Target, protein C10 from Leptopilina: MTTFSCTPESAKAILTDVLAALNAPENIQKMSVAKENSGNEMLKMMQFVFPIVTQIQMEVLRKYGFPEGREGTVQFAQLIRTLEREDSEILRLHNQVRQHFLPHIPVDTSAEASL

Starting binder: SSVEELLDEMFDPLEEIVASPELRAILRRIRREFRQVLREERGNPRALERFVRRSAPLMRDVFLLLLPDEERVPFLRAFRRGVRRIIRELRRQQ

Structure prediction before any mutation:
């Protein structure tokens, strides 16, 4: 399977497709049940929620030629982190995807992070 | 306890390696959860070993996905060392 290379526009399209899949009603329901089973425990979120989110993302990424499984997911994350440094819309979309992986945690450790 | 000390010796460098405030906050929550389990299973090193062996791969996989490239190798090195030391001590207590 060939590595997908992409422009900022392609990255936005892929992120939009990932978000659409994550926000589909059936997937929202699966993640909601998993989040309830996890309570407020981060380790349980990693056990119950993370695999569901990762699987949904992997299924979308296959359509764009990323390698199967974890390798493709890591390649995509690396690509997006590079592009988001230069493109605020990519950063915004990526943050929305990230919220599905783990609960939102207020940033509290540096001057840039104060709210 | 000596396991609590090893936990701190693992998480201290991990929190220094990770630059992202979001990821650092997640590390702090995980650290609190590990400490809580250590208190709940005090005197039960077999149960603690099962907990660590189950939880460590989950942490590894999440952070491999979320960390920027330059942080991955240092994180994994410190993480693997810390987990091995904790499991070794828990097995010694059995």
């Amino acid at each position: 399977m060939t590595t997908f290379s992409c422009t900022p526009e392609s990255a936005k399209a892929i992120l939009t497709d990932v978000l659409a899949a994550l926000n589909a009603p059936e997937n929202i329901q699966k993640m909601s049940v998993a989040k309830e089973n996890s309570g407020n425990e981060m380790l349980k979120m990693m056990q119950f929620v993370f695999p569901i989110v990762t699987q949904i993302q992997m299924e979308v990424l296959r359509k764009y030629g990323f390698p199967e499984g974890r390798e493709g997911t890591v390649q995509f994350a690396q690509l997006i982190r590079t592009l988001e440094r230069e493109d605020s819309e990519i950063l915004r979309l990526h943050n929305q995807v990230r919220q599905h992986f783990l609960p939102h945690i207020p940033v509290d450790t540096s001057a840039e992070a104060s709210l | 306890s000596s396991v609590e000390e090893l936990l701190d010796e693992m998480f201290d460098p991990l929190e220094e390696i990770v630059a992202s405030p979001e990821l650092r906050a997640i590390l702090r929550r995980i650290r609190r959860e590990f400490r809580q389990v250590l208190r709940e299973e005090r005197g039960n090193p077999r149960a603690l070993e099962r907990f660590v062996r189950r939880s460590a791969p989950l942490m590894r996989d999440v952070f491999l996905l979320l960390l920027p490239d330059e942080e991955r190798v240092p994180f994994l090195r410190a993480f693997r060392r810390g987990v091995r030391r904790i499991i070794r001590e828990l097995r010694r207590q059995q």

The site is largely helical. The binder's second helix lies against target N40, E41, M42, L43 and L102. Its third helix crosses target M46, Q47 and F50 toward R70, and the turn into its fourth meets target Q78 and R81. All structures and outcomes here are computed, with each effect judged by comparing predicted interfaces rather than by measurement.

## Mutant 1

I26H with E33P: probably a far worse binder. H26 keeps the isoleucine's contacts with target M42 and L102, but P33 loses the glutamate's hydrogen bonds to the backbone of target M42 and L43. Proline may also distort the helix. The starting binder remains the best design so far.

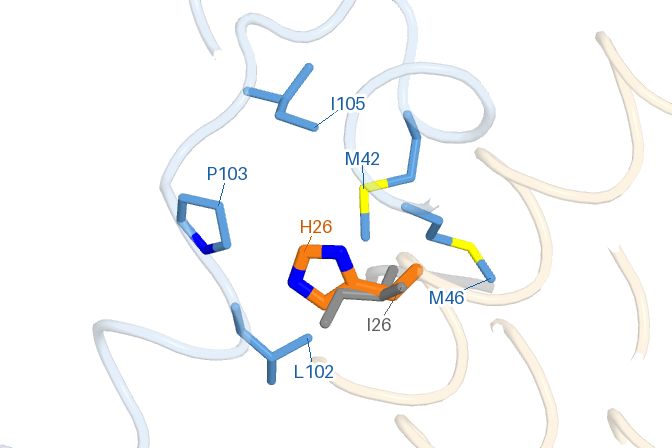
I26H near target M42 and L102, with the old side chain gray, the new one orange and target residues blue. The close-ups each come from a single predicted structure, whose polar contacts are dashed; only those that persist from model to model count as bonds in the text.

## Mutant 2

If P21G and E22R are engineered into the binder, the target is expected to find it an essentially unchanged partner. Both positions are peripheral: G21 grazes target E112, and R22 only brushes target Q99, L102 and E112. Neither is kept.

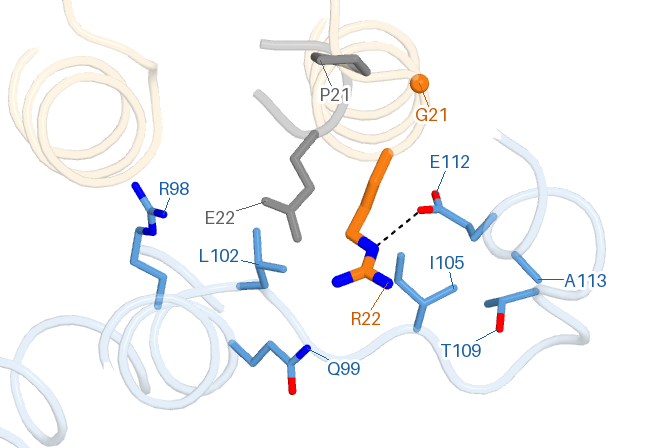
E22R and P21G near target Q99, L102, T109 and E112.

## Mutant 3

P21K, R29K and E33I together make predicted binding weaker. K21 finds no stable partner, and K29 lacks the arginine's hydrogen bond to the backbone of target N40. I33 still touches target E41 and L43, but its side chain cannot hydrogen bond. All three are dropped.

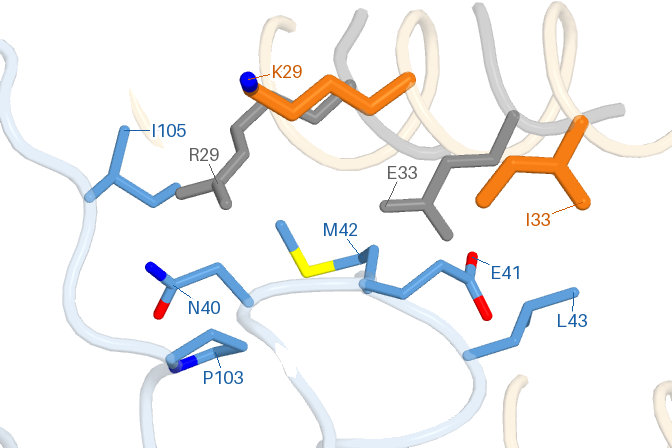
E33I and R29K near target N40, E41, M42 and L43.

## Mutant 4

With E33Y and P68E, modelled binding goes down sharply. E68 gains salt bridges to target R81 and R85, while Y33 retains only a contact with target L43. The new charge pairs apparently cannot make up for what the glutamate did, and the starting binder stands.

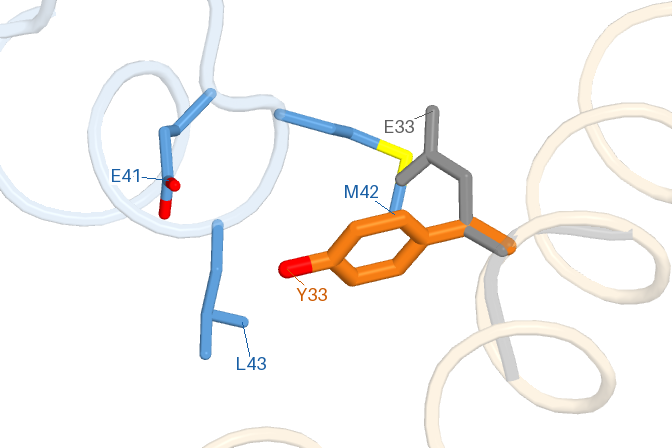
E33Y near target E41, M42 and L43, with the old binder laid onto the new pose.

## Mutant 5

Assuming the binder acquires Q36R and L65V, the complex is predicted to be more stable. Q36 had no lasting contact, whereas R36 forms a salt bridge with target E41. The smaller V65 gives up target V74 but stays against F50, T73 and F101. The added charge pair is a plausible cause, though it is not tested alone. This becomes the best design so far.

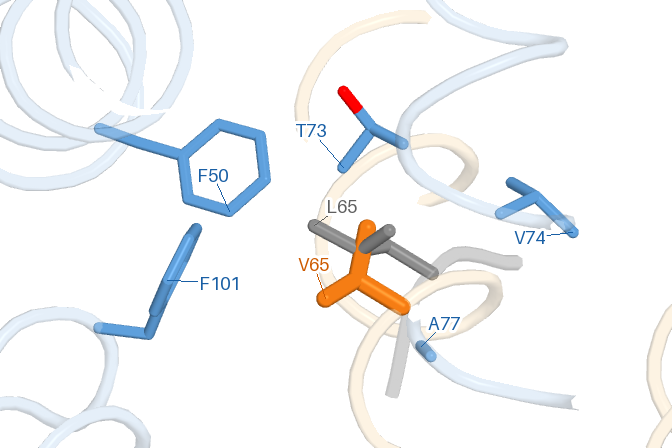
L65V among target F50, T73, V74 and F101.

## Mutant 6

S20E with D69P: probably a better binder. E20 turns an idle loop position into a salt-bridging partner for target R81 and R98. P69 gives up the aspartate's bridge to R81 and only skims the surface, though neighboring binder P68 now rests against that arginine. Proline generally suits a helix's first turn, which may help here. Both substitutions are carried forward.

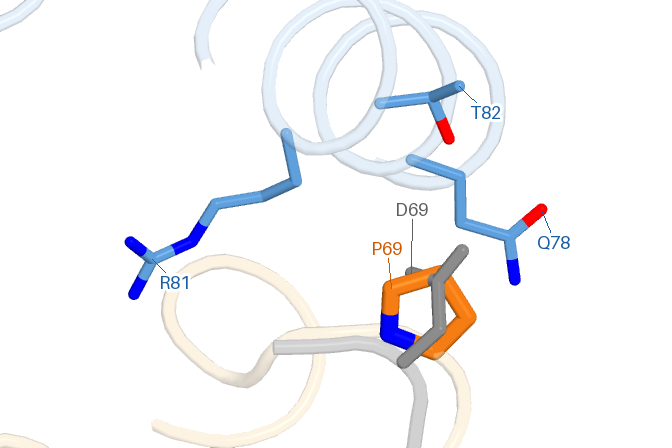
D69P near target Q78, R81 and T82.

## Mutant 7

If E33S, L64W and V65Y are built into the best design so far, the target is expected to find it a looser partner. W64 presses on target V74 and Y65 hydrogen bonds to target Q57. S33 bonds to target E41 but loses the backbone bonds to M42 and L43. That loss or the added bulk could be responsible, and none is kept.

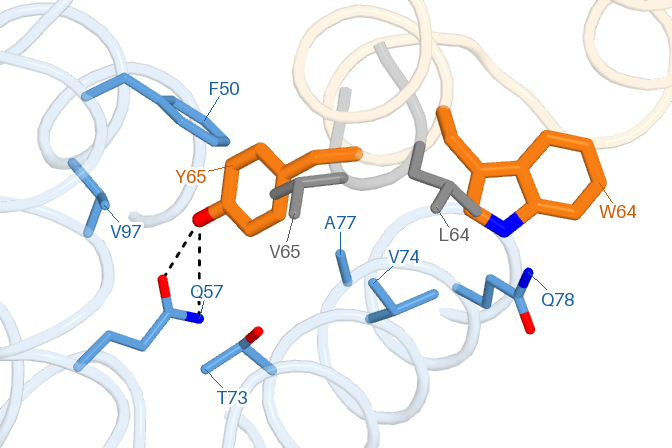
V65Y and L64W near target F50, Q57, V74 and A77.

## Mutant 8

E22D and L66M leave predicted binding about the same. D22 slips off target I105. M66 keeps the backbone hydrogen bond to target R81 and the contact with L102, while exchanging F101 for R98. These conservative swaps seem tolerated, but are not adopted.

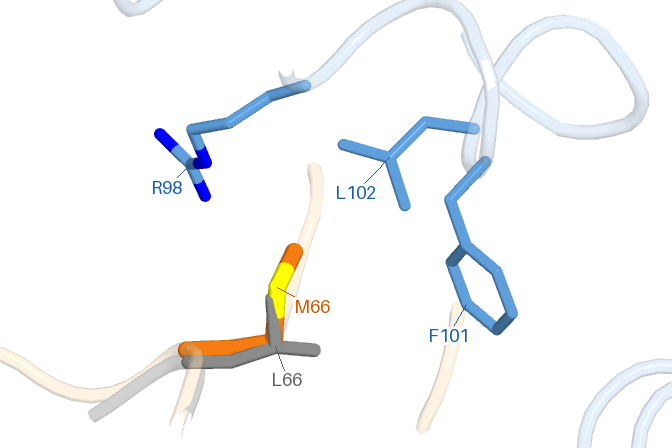
L66M near target R98, F101 and L102.

## Mutant 9

With R36Q, F51G and L58I, computed binding goes down. Q36 surrenders the salt bridge to target E41, and G51 removes the ring that covered target L43. I58 adds target M46 to its contact with Q47, which seemingly does not compensate. The mutant is set aside.

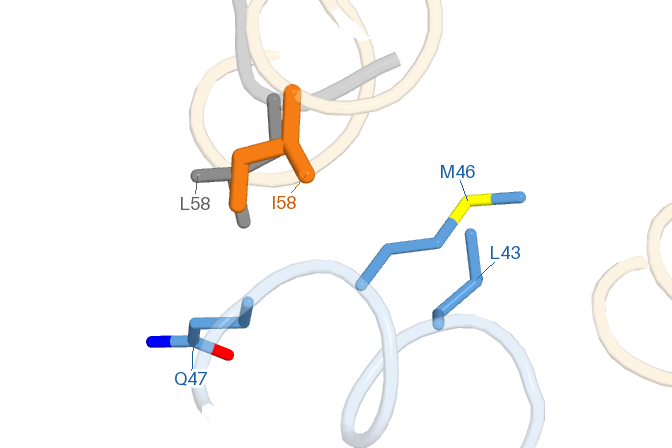
L58I near target L43, M46 and Q47.

## Mutant 10

Given E20D, R29Q and L64E, the complex should be about as stable as before in the model. E64 gains a salt bridge to target R70, which leucine could not make. The shorter D20 bridges to target R98 but no longer R81, and Q29 only grazes target N40 and M42. Gains and losses may cancel, and the best design so far is unchanged.

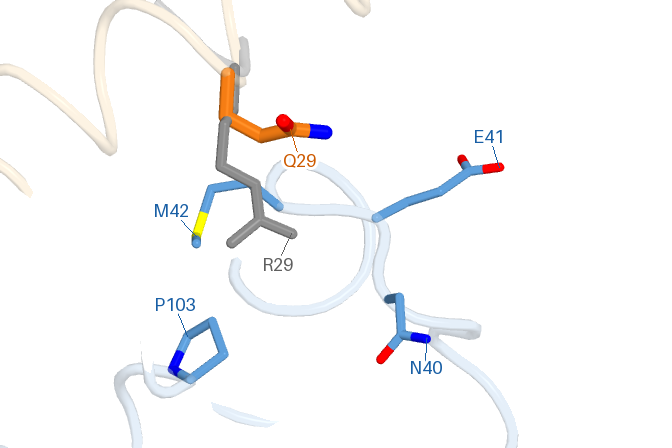
R29Q near target N40, E41 and M42.

## Mutant 11

E22D, R29I and V65L: probably a neutral change. D22 loosens from target I105, and I29 trades the hydrogen bond to target N40 for contact with I105. L65 reaches further, to target R70 and V74, without a net benefit. This suggests that either leucine or valine can serve there. None is retained.

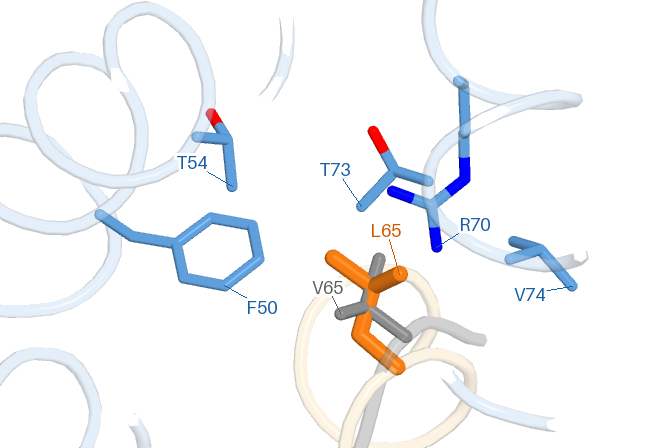
V65L near target F50, R70, T73 and V74.

## Mutant 12

If P69T and R72S are introduced, the target is predicted to find the binder a looser partner. T69, like the proline, makes only glancing contact, while S72 loses the arginine's contact with target Q78. Reduced coverage or a less rigid helix start might explain this. Both are discarded.

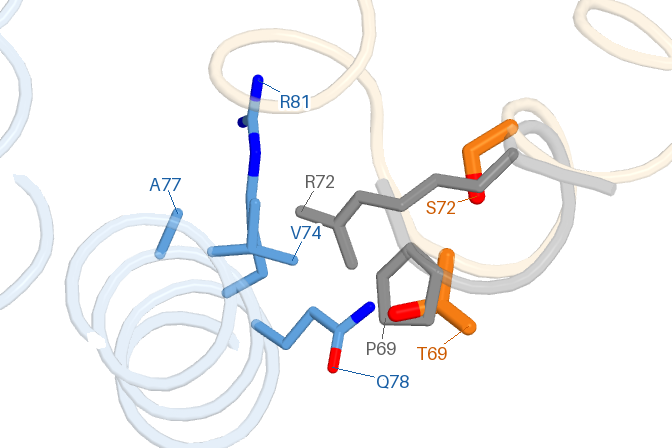
P69T and R72S near target Q78 and R81.

## Mutant 13

E20Q, I30F and L67E make modelled binding much weaker. Uncharged Q20 loses the salt bridges to target R81 and R98, and E67 finds no partner. F30 stays on target L43 and M46 but leaves M42, while binder F34 loses L43, hinting that the ring fits poorly. With two regions disturbed, the blame cannot be assigned. The mutant is dropped.

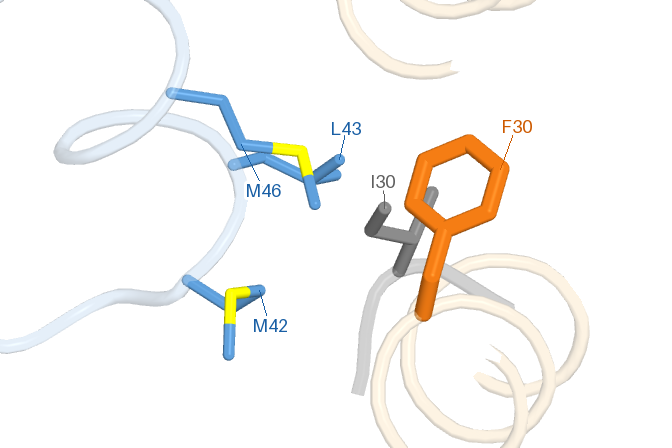
I30F near target M42, L43 and M46.

## Mutant 14

With L58F, M59Q and R72A, predicted binding goes down. F58 spreads from target Q47 onto M46 and P51, but polar Q59 moves from target M46 to L43, and A72 hardly reaches target Q78. The ring's wider reach does not appear to offset the other changes, and none is kept.

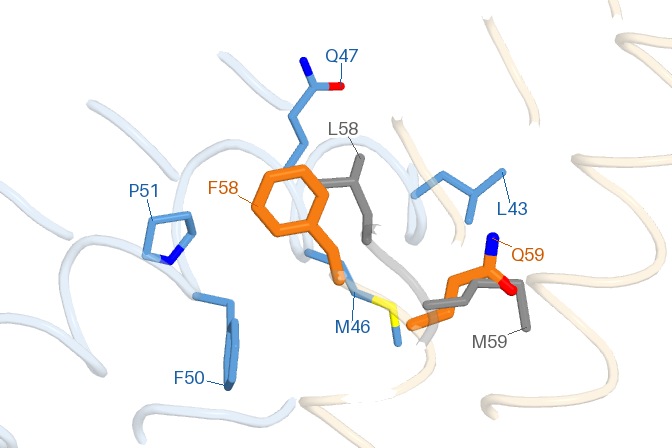
L58F and M59Q near target L43, M46, Q47 and P51.

## Mutant 15

Assuming the binder acquires E33I and F51L, the complex is expected to be less stable. I33 removes a like-charge pairing with target E41, but also the backbone hydrogen bonds to M42 and L43. L51 scarcely reaches target L43, and binder R36 loses its salt bridge. Relieving the repulsion seems not to repay these losses, so both are left behind.

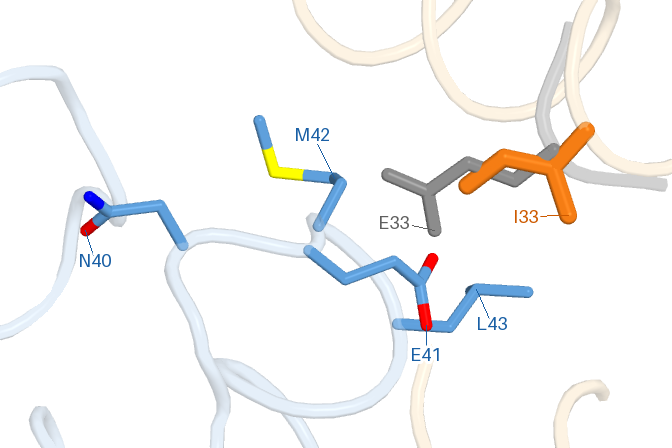
E33I near target E41, M42 and L43.

## Mutant 16

I26F with E33A: probably a far worse binder. F26 extends onto target P103 and I105, but A33 keeps only target L43, and binder I30 loses that residue. Target M42 and L43 begin a helix, where exposed backbone NH groups welcome a carboxylate. Losing such a cap is a reasonable explanation shared by all the position 33 mutants. Neither substitution is kept.

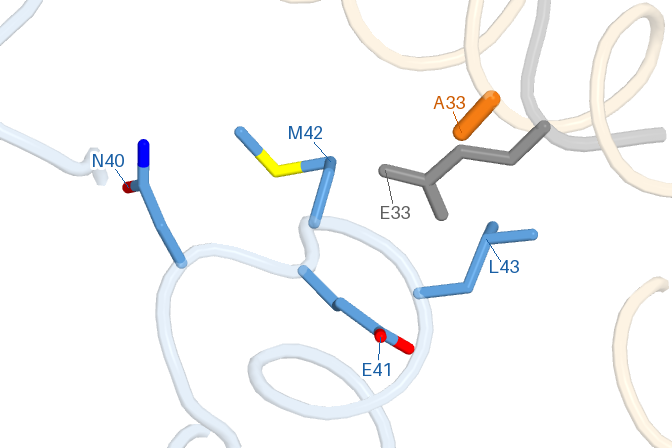
E33A near target E41, M42 and L43.

## Mutant 17

If I26V, R29Q and L64E are engineered in, the target is predicted to find the binder a tighter partner. V26 stays on target M42 and shifts from L102 to P103. Q29 preserves the hydrogen bond to target N40, and E64 bridges to target R70. R29Q and L64E were neutral alongside E20D in mutant 10, so keeping E20, adding V26, or both may make the difference. All three are carried forward.

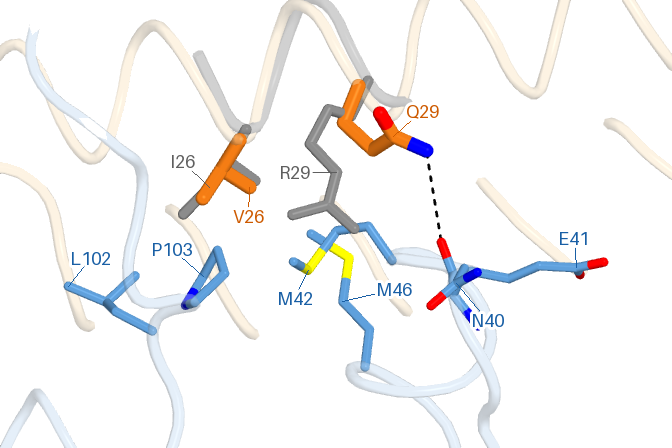
R29Q and I26V near target N40, M42, L102 and P103.

## The resulting design

Mutant 17 is the best overall, combining S20E, I26V, R29Q, Q36R, L64E, L65V and D69P. It is predicted to bind far better than the starting binder, and its interface is modelled with confidence.

Final binder: SSVEELLDEMFDPLEEIVAEPELRAVLRQIRREFRRVLREERGNPRALERFVRRSAPLMRDVFEVLLPPEERVPFLRAFRRGVRRIIRELRRQQ

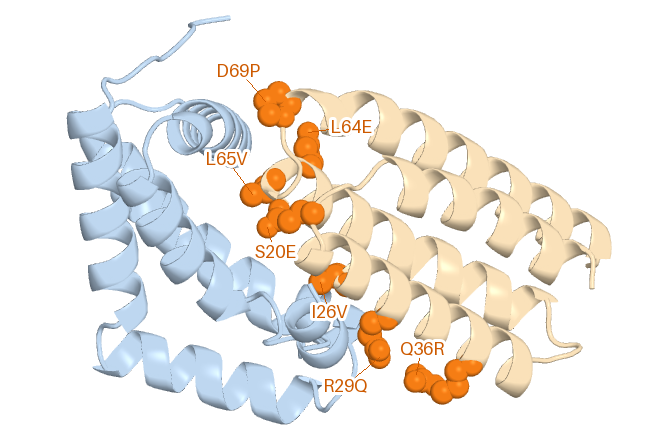
The final complex, with the target pale blue, the binder pale orange and side chains that differ from the start as orange spheres.

## What the target wants

Every mutant combines substitutions, so preferences at single positions are inferences. The predictions most consistently favor glutamate at binder position 33, hydrogen bonded to the backbone of target M42 and L43. Every mutant that replaces it fares worse.

They also favor hydrophobic cover for target M42, L43, M46 and F50, supplied by modest aliphatic residues at binder 26, 30, 58, 62 and 65 and phenylalanines at 34 and 51. Around that patch they favor complementary charges: binder E20 for target R81 and R98, E64 and D61 for target R70, and R36 for target E41. Binder P69 and R72 are worth retaining beside target Q78, while positions 21, 22 and 29 look permissive.

The predictions argue against shrinking F51, neutralizing E20 or R36, and placing aromatic rings at 26, 30, 58, 64 or 65. Extra contacts elsewhere never rescue a modelled design that has lost E33.